Interviewer: The target is a SnoaL-like protein with this sequence: MNAALRFKAAVEAGDIVGATEFFADDITFHSPVKFRPFEGIDTVRALFGVLQRTFEDFRYVGQYDGPDGHVLHFRTVVDGKQVEGIDLIELDADGRIGTFTVMIRPHSALTTVGEAVWAGLVADGVVS

The starting design is a 90-residue minibinder: SVPESEIDTTTPEGIAQWVQHRSQRFLGFLQGLNFDPTLAIEEAGKALARVEADPSATKAEAEAILDAAAAKVYVEVAAQQDEEQRRARQ

This is the structural model for those sequences.
Amino acid sequence: MNAALRFKAAVEAGDIVGATEFFADDITFHSPVKFRPFEGIDTVRALFGVLQRTFEDFRYVGQYDGPDGHVLHFRTVVDGKQVEGIDLIELDADGRIGTFTVMIRPHSALTTVGEAVWAGLVADGVVS
Amino acid sequence: SVPESEIDTTTPEGIAQWVQHRSQRFLGFLQGLNFDPTLAIEEAGKALARVEADPSATKAEAEAILDAAAAKVYVEVAAQQDEEQRRARQ
Repeated sequence: MNAALRFKAAVEAGDIVGATEFFADDITFHSPVKFRPFEGIDTVRALFGVLQRTFEDFRYVGQYDGPDGHVLHFRTVVDGKQVEGIDLIELDADGRIGTFTVMIRPHSALTTVGEAVWAGLVADGVVS
Repeated sequence: SVPESEIDTTTPEGIAQWVQHRSQRFLGFLQGLNFDPTLAIEEAGKALARVEADPSATKAEAEAILDAAAAKVYVEVAAQQDEEQRRARQ
């Protein structure tokens, strides 16, 4: 089972932070709200701690696999807003998750997620 | 500041407090994007004043007022992000 499917299974078991064990040490995480990614496993694991407590009723509702990557379709609730998005997952040469890109719709869900996640990163001292 | 879950939005005072809470969150996020807060402070202040002027406003109406104010600011955030992308391609 490839790292994308193992990641999905860990998230579905309720362990969003634990799912980061399948990430490369030099993982690049592209948030849906800013151009510059988060870099490196320590920062990204801290980010996923914020995601785990911010996303309510998180569930994957679809999976699409191709030669160059994996797309996991999700729905969740953040601050009372319905959020729909995808996780685009790309494996590195070692079979670990090397790039993780999140896209979210609609616009008001996107900005709500951005605001909530940033507040959590500040609260945890991950950003200033 | 008071967690959002503890704000009683069944009263006009609580709705105004909720607007202030959401505005602080919004400004913090913009600061995280290195976005100049001047326009956002102005638009958030107008939104709060509008909510305070209507004691019959519901939370949903207050949220719509905030969303409209934020939309003006997010146009300028998009312009900044376009510039960041242009620089990264250089």

What does the site look like?

Designer: The target offers a helical surface that includes His107, Thr111, Glu115 and Trp118. Loops contribute Val33, Lys34, Phe35, Arg36 and Asp79, and a strand adds Lys81. The binder faces them with helices 1 and 3. All structures and binding outcomes here are computer predictions, not measurements. Each step mutates the incumbent, the best design so far, and is compared with it.

Interviewer: Should the first step, R22I with R25L, be considered a downgrade?

Designer: Yes, a predicted downgrade. On binder helix 1, Arg22 forms a salt bridge with the target's Glu115, while Arg25 pairs with Asp79 and rests against Ala116. The variant has no reliable placement, plausibly because hydrophobic side chains cannot complement those acids.

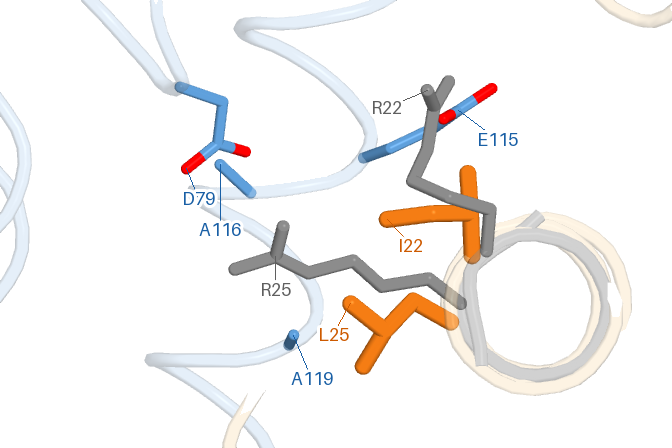
R22I and R25L overlaid on the earlier pose, with old side chains gray, new ones orange, and target Asp79, Glu115 and Ala116 blue. Throughout, dashed lines are the polar contacts of just the one model drawn; the discussion ignores those that don't recur across predictions.

Interviewer: Would T10S with Y74Q bind more weakly or more strongly?

Designer: More weakly, the model predicts. Binder Thr10 sits in a loop without steady target contact, but Tyr74, on helix 3, lies against target Thr111 and hydrogen-bonds to Glu115. No dependable pose emerges, and I suspect glutamine cannot replace the ring's packing.

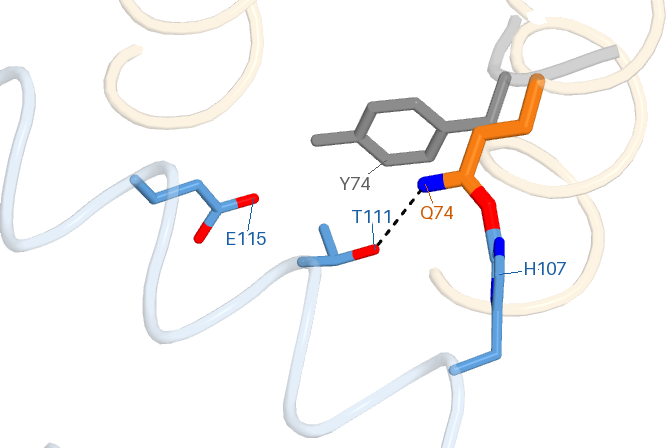
Y74Q beside target His107, Thr111 and Glu115.

Interviewer: Can F29M with D67P out-bind the incumbent?

Designer: No, it is predicted to fall short. Binder Phe29, on helix 1, nestles among target Val33, Gly114, Glu115 and Trp118, while binder Asp67 grazes Lys81. The new contacts are uncertain. Losing the ring could hurt, as could putting a helix-breaking proline in helix 3.

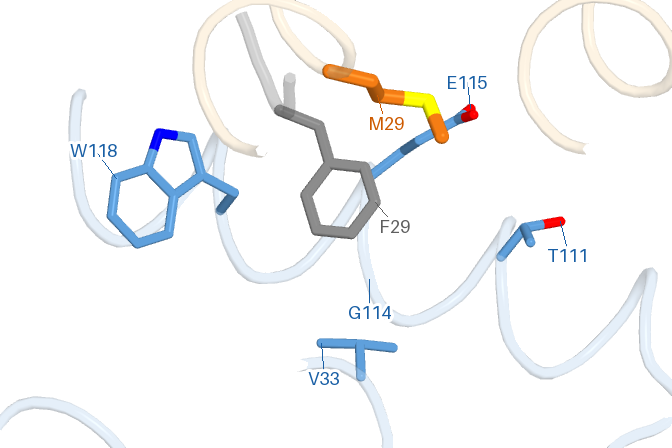
F29M overlaid on the earlier pose, among target Val33, Gly114, Glu115 and Trp118.

Interviewer: I wonder whether F26Y with Y74T makes a weaker binder.

Designer: Yes, weaker in the prediction. Binder Phe26, on helix 1, leans on target Glu115, and the variant cannot be placed with confidence. Threonine may be too short to stand in for Tyr74, though the added hydroxyl at 26 could also contribute.

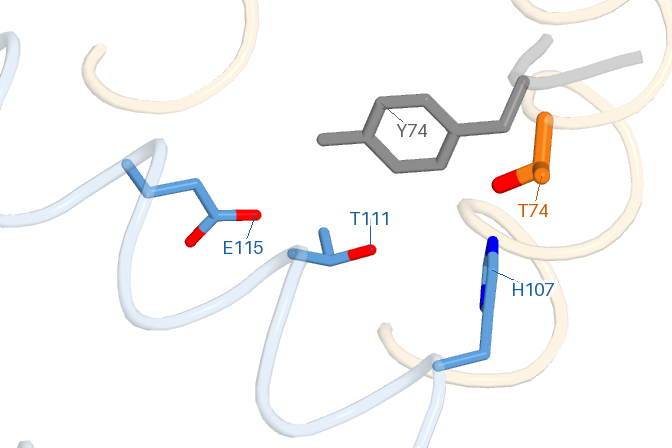
Y74T near target His107, Thr111 and Glu115.

Interviewer: Is Q81E with Q85L a downgrade?

Designer: Yes, a computed downgrade. On binder helix 3, Gln81 hydrogen-bonds to the backbone of target Val33, and Gln85 lies against Phe35. The variant's pose is unresolved. Glutamate lacks glutamine's hydrogen-bond donor, which may matter, but the leucine's effect cannot be separated out.

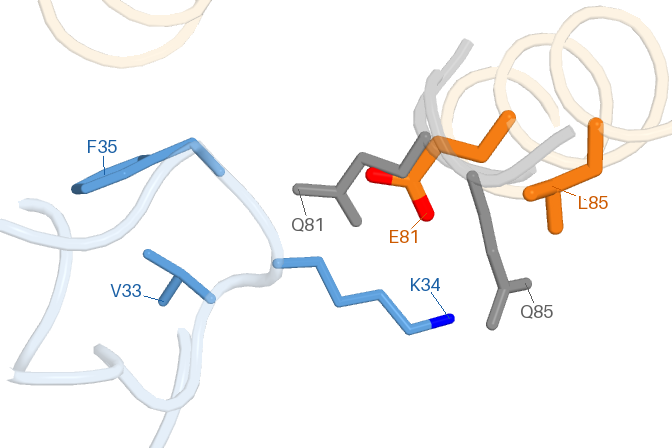
Q81E and Q85L with target Val33, Lys34 and Phe35.

Interviewer: Would E4K with R25L be weaker or stronger?

Designer: Weaker, by prediction. Binder Glu4, in a loop, sits near the like charge of target Asp79, so lysine might ease repulsion. Leucine, however, cannot keep Arg25's salt bridge to that aspartate. That loss may dominate, although there is no trustworthy pose to check.

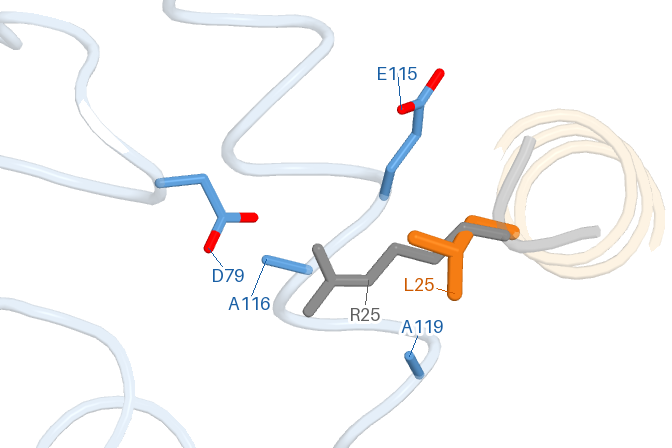
R25L near target Asp79, Glu115 and Ala116.

Interviewer: Can E63A with D67M beat the incumbent?

Designer: No, its modelled binding falls short. Binder Glu63, on helix 3, forms a salt bridge with target Lys81, and Asp67 lies nearby. With both acids gone, the model finds no convincing arrangement, suggesting that this lysine favors a negative partner.

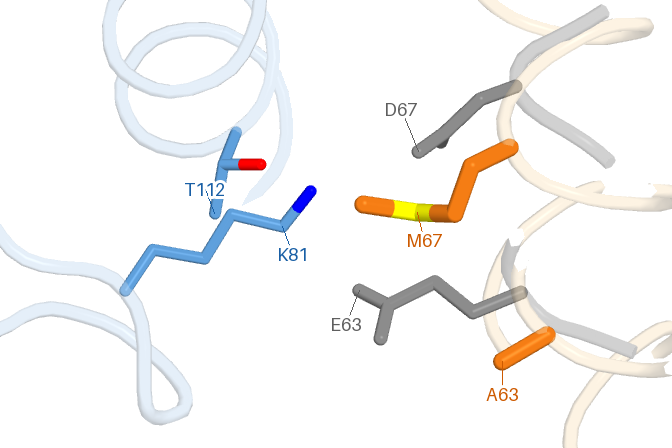
E63A and D67M overlaid on the earlier pose, with target Lys81 and Thr112.

Interviewer: Could you tell me whether G28V with Y74M weakens binding?

Designer: It strengthens predicted binding, in fact, and both mutations carry forward. Binder Met74 gives up tyrosine's hydrogen bond to target Glu115 but packs against His107 as well as Thr111, perhaps helped by its flexibility. On binder helix 1, Val28 only brushes target Trp118 and Val122, where glycine made a backbone hydrogen bond to Trp118.

Elsewhere, binder Arg25 gains a salt bridge to Glu115, Glu84 meets target Phe35, and Gln81 moves its hydrogen bond from the backbone of Val33 to that of Phe35. Neither mutation can take sole credit.

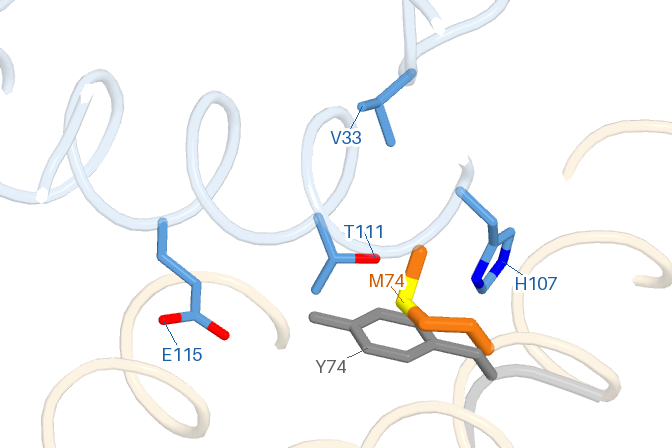
Y74M among target Val33, His107, Thr111 and Glu115.

Interviewer: Is F26Y with V28R a downgrade from this new incumbent?

Designer: Yes, a large predicted one. Binder Phe26 now contacts target Thr111 and Glu115, while Val28 skims Trp118 and Val122. The variant finds no clear placement. A long, charged arginine may suit that nonpolar patch poorly, or tyrosine's hydroxyl may not fit.

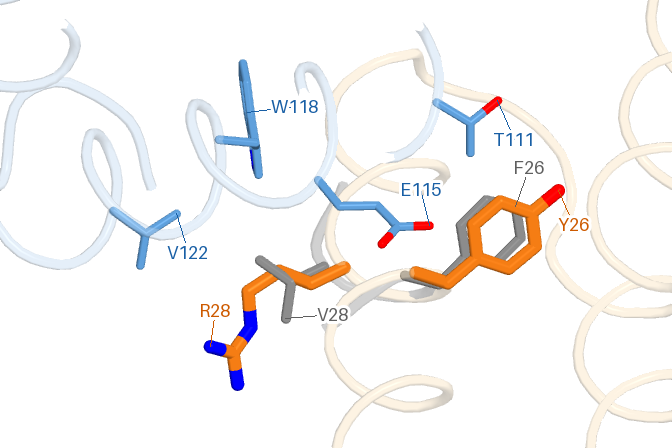
F26Y and V28R with target Thr111, Glu115, Trp118 and Val122.

Interviewer: Would F26N with G32W bind more weakly or more strongly?

Designer: Far more weakly, the model expects. Asparagine removes the ring that meets target Thr111 and Glu115. Binder Gly32, on helix 1, lies just within reach of target Lys34 and Trp118, so tryptophan could crowd them. Without a reliable pose, both explanations remain inferences.

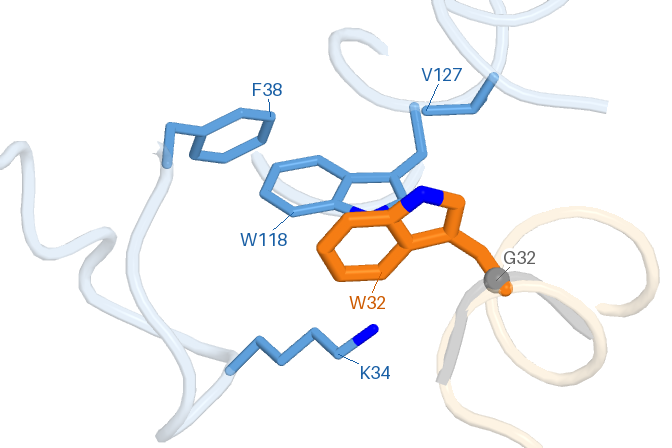
G32W beside target Lys34, Phe38 and Trp118.

Interviewer: Can A70M with A88M out-bind the incumbent?

Designer: No, it falls far short in the prediction. On binder helix 3, Ala70 scarcely reaches target Thr111, and Ala88 sits against Phe35. The methionines' contacts are unresolved, though extra bulk at either position might disturb the fit.

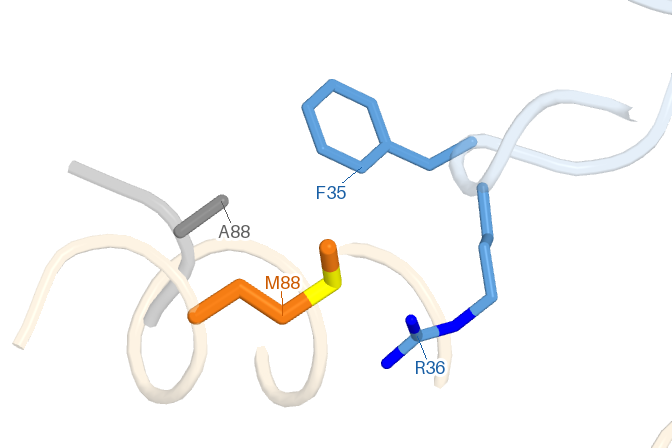
A88M near target Phe35 and Arg36.

Interviewer: I wonder whether R22T with L33W gives a weaker binder.

Designer: Yes, much weaker as modelled. Threonine cannot maintain binder Arg22's salt bridge with target Glu115. Leu33, on binder helix 1, fits against target Val33 and Lys34, where tryptophan may be too large. No credible complex emerges to distinguish these causes.

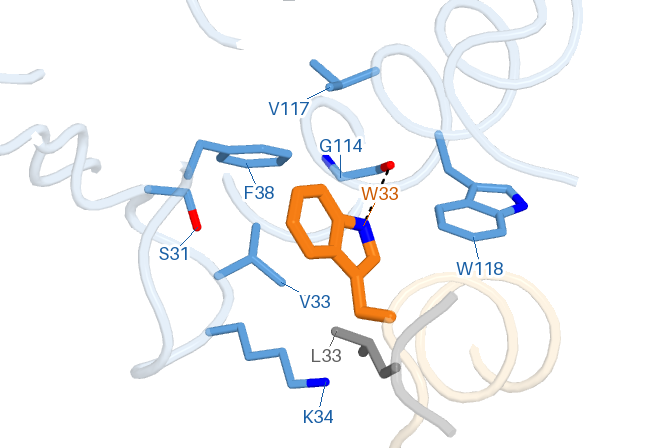
L33W among target Val33, Lys34, Phe38 and Trp118.

Interviewer: Should R22Q with R25N count as a downgrade?

Designer: Yes, a steep computed downgrade. Binder Arg22 pairs with target Glu115, while Arg25 bridges Asp79 and Glu115 and touches Ala119. The neutral amides leave the pose uncertain. Taken with the earlier hydrophobic replacements, this suggests that the patch wants positive charge and reach, beyond mere polarity.

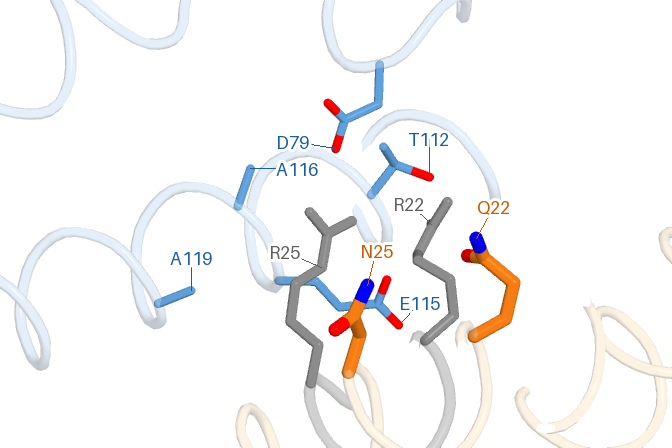
R22Q and R25N with target Asp79, Glu115 and Ala119.

Interviewer: Would F26H with A70K be weaker or stronger?

Designer: Far stronger, the model predicts, so both join the incumbent. Binder Lys70 forms a salt bridge with target Glu115, where alanine only grazed Thr111. His26 keeps phenylalanine's contact with Glu115 but not with Thr111. Binder Arg22 leaves Glu115 and settles against Asp79. The new charge pair is a plausible cause, but no variant isolates it from the histidine.

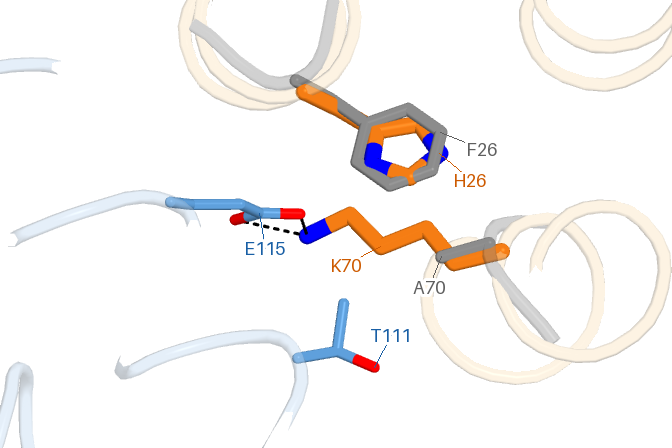
F26H and A70K beside target Thr111 and Glu115.

Interviewer: Can M74N with E84V out-bind that design?

Designer: No, its predicted binding falls far short. Binder Asn74 still touches target His107 but loses Thr111. On helix 3, Glu84 lies against target Phe35 and forms a salt bridge with Arg36, whereas valine makes no lasting contact. Binder Arg22 gains a salt bridge to Asp79, apparently too little to compensate.

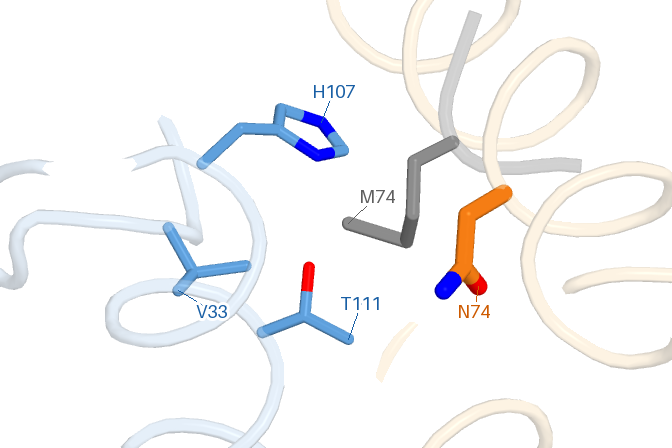
M74N near target Val33, His107 and Thr111.

Interviewer: Could you tell me whether A44L with A71D weakens binding?

Designer: Yes, greatly, in the model. Binder Ala44, on helix 2, has no consistent target contact, and Ala71, on helix 3, only brushes target His107. The variant has no dependable pose, and these contacts do not explain the drop.

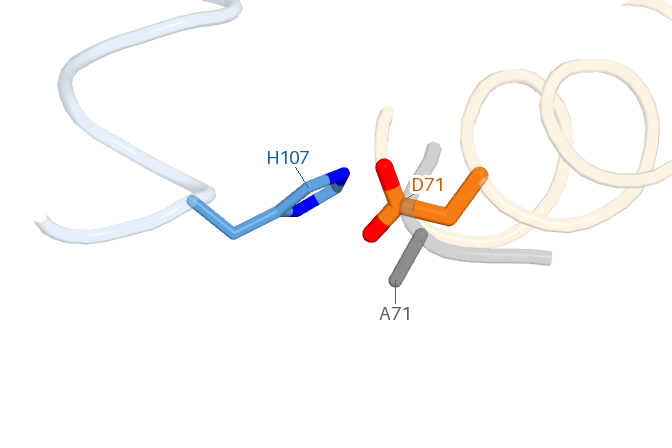
A71D beside target His107.

Interviewer: Is E84Q with A88R a downgrade?

Designer: Yes, a large predicted downgrade. Binder Gln84 loses glutamate's hold on target Phe35 and Arg36. Arg88 still meets Phe35, as alanine does, but brings positive charge close to Arg36. Together they appear to exchange attraction for repulsion.

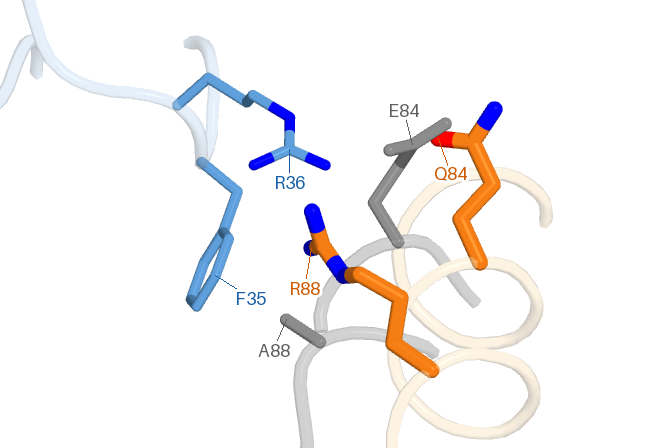
E84Q and A88R near target Phe35 and Arg36, with the old binder overlaid on the new pose.

Interviewer: Would M74T with Q85M bind more weakly or more strongly?

Designer: Much more weakly, by prediction. Binder Thr74 retains target His107 but loses Thr111, while Met85 lies against Phe35 as glutamine does. Binder Glu84 also loses its contacts with Phe35 and Arg36. Threonine, like asparagine, may be too short at 74, though the mutation at 85 could share responsibility.

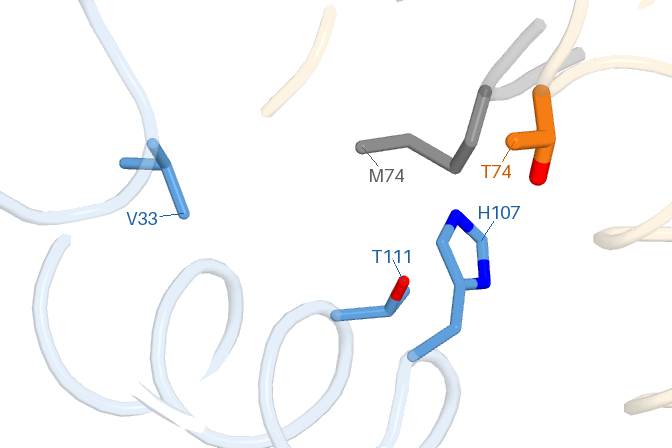
M74T with target Val33, His107 and Thr111.

Interviewer: Which design ranks best overall?

Designer: The one carrying F26H, G28V, A70K and Y74M. Its interface is confidently modelled, and its predicted binding is far better than the start's. Its sequence is: SVPESEIDTTTPEGIAQWVQHRSQRHLVFLQGLNFDPTLAIEEAGKALARVEADPSATKAEAEAILDAAKAKVMVEVAAQQDEEQRRARQ

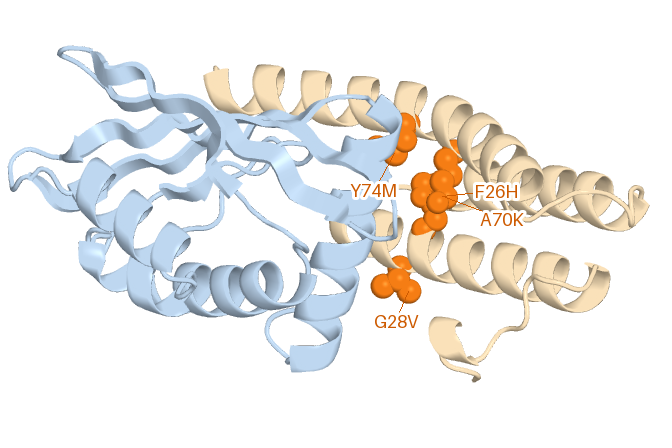
The whole final complex, with the target pale blue, the binder pale orange, and side chains that differ from the start as orange spheres.

Interviewer: What does this target want from a binder?

Designer: The predictions favor complementary charges. Binder Arg25 pairs with target Asp79 and Glu115, binder Lys70 also reaches Glu115, and Arg22 rests against Asp79. The target's basic residues call for acids, with binder Glu63 and Asp67 facing Lys81, and Glu84 facing Arg36.

For packing, they favor a long, flexible, nonpolar methionine at 74, spanning target His107 and Thr111. Binder Phe29 lays an aromatic ring against Val33, Gly114 and Glu115, flanked by His26 on Glu115 and Leu33 on Lys34. Around target Phe35, the binder keeps Gln81 to hydrogen-bond with the backbone, and Gln85 and a small Ala88 for packing.

Because the mutations come in pairs, advice on any single position is an inference. Still, the predictions argue against neutralizing those charges, placing a polar side chain such as glutamine, asparagine or threonine at 74, adding bulk at 32, 33 or 88, putting proline in helix 3, or bringing positive charge beside target Arg36.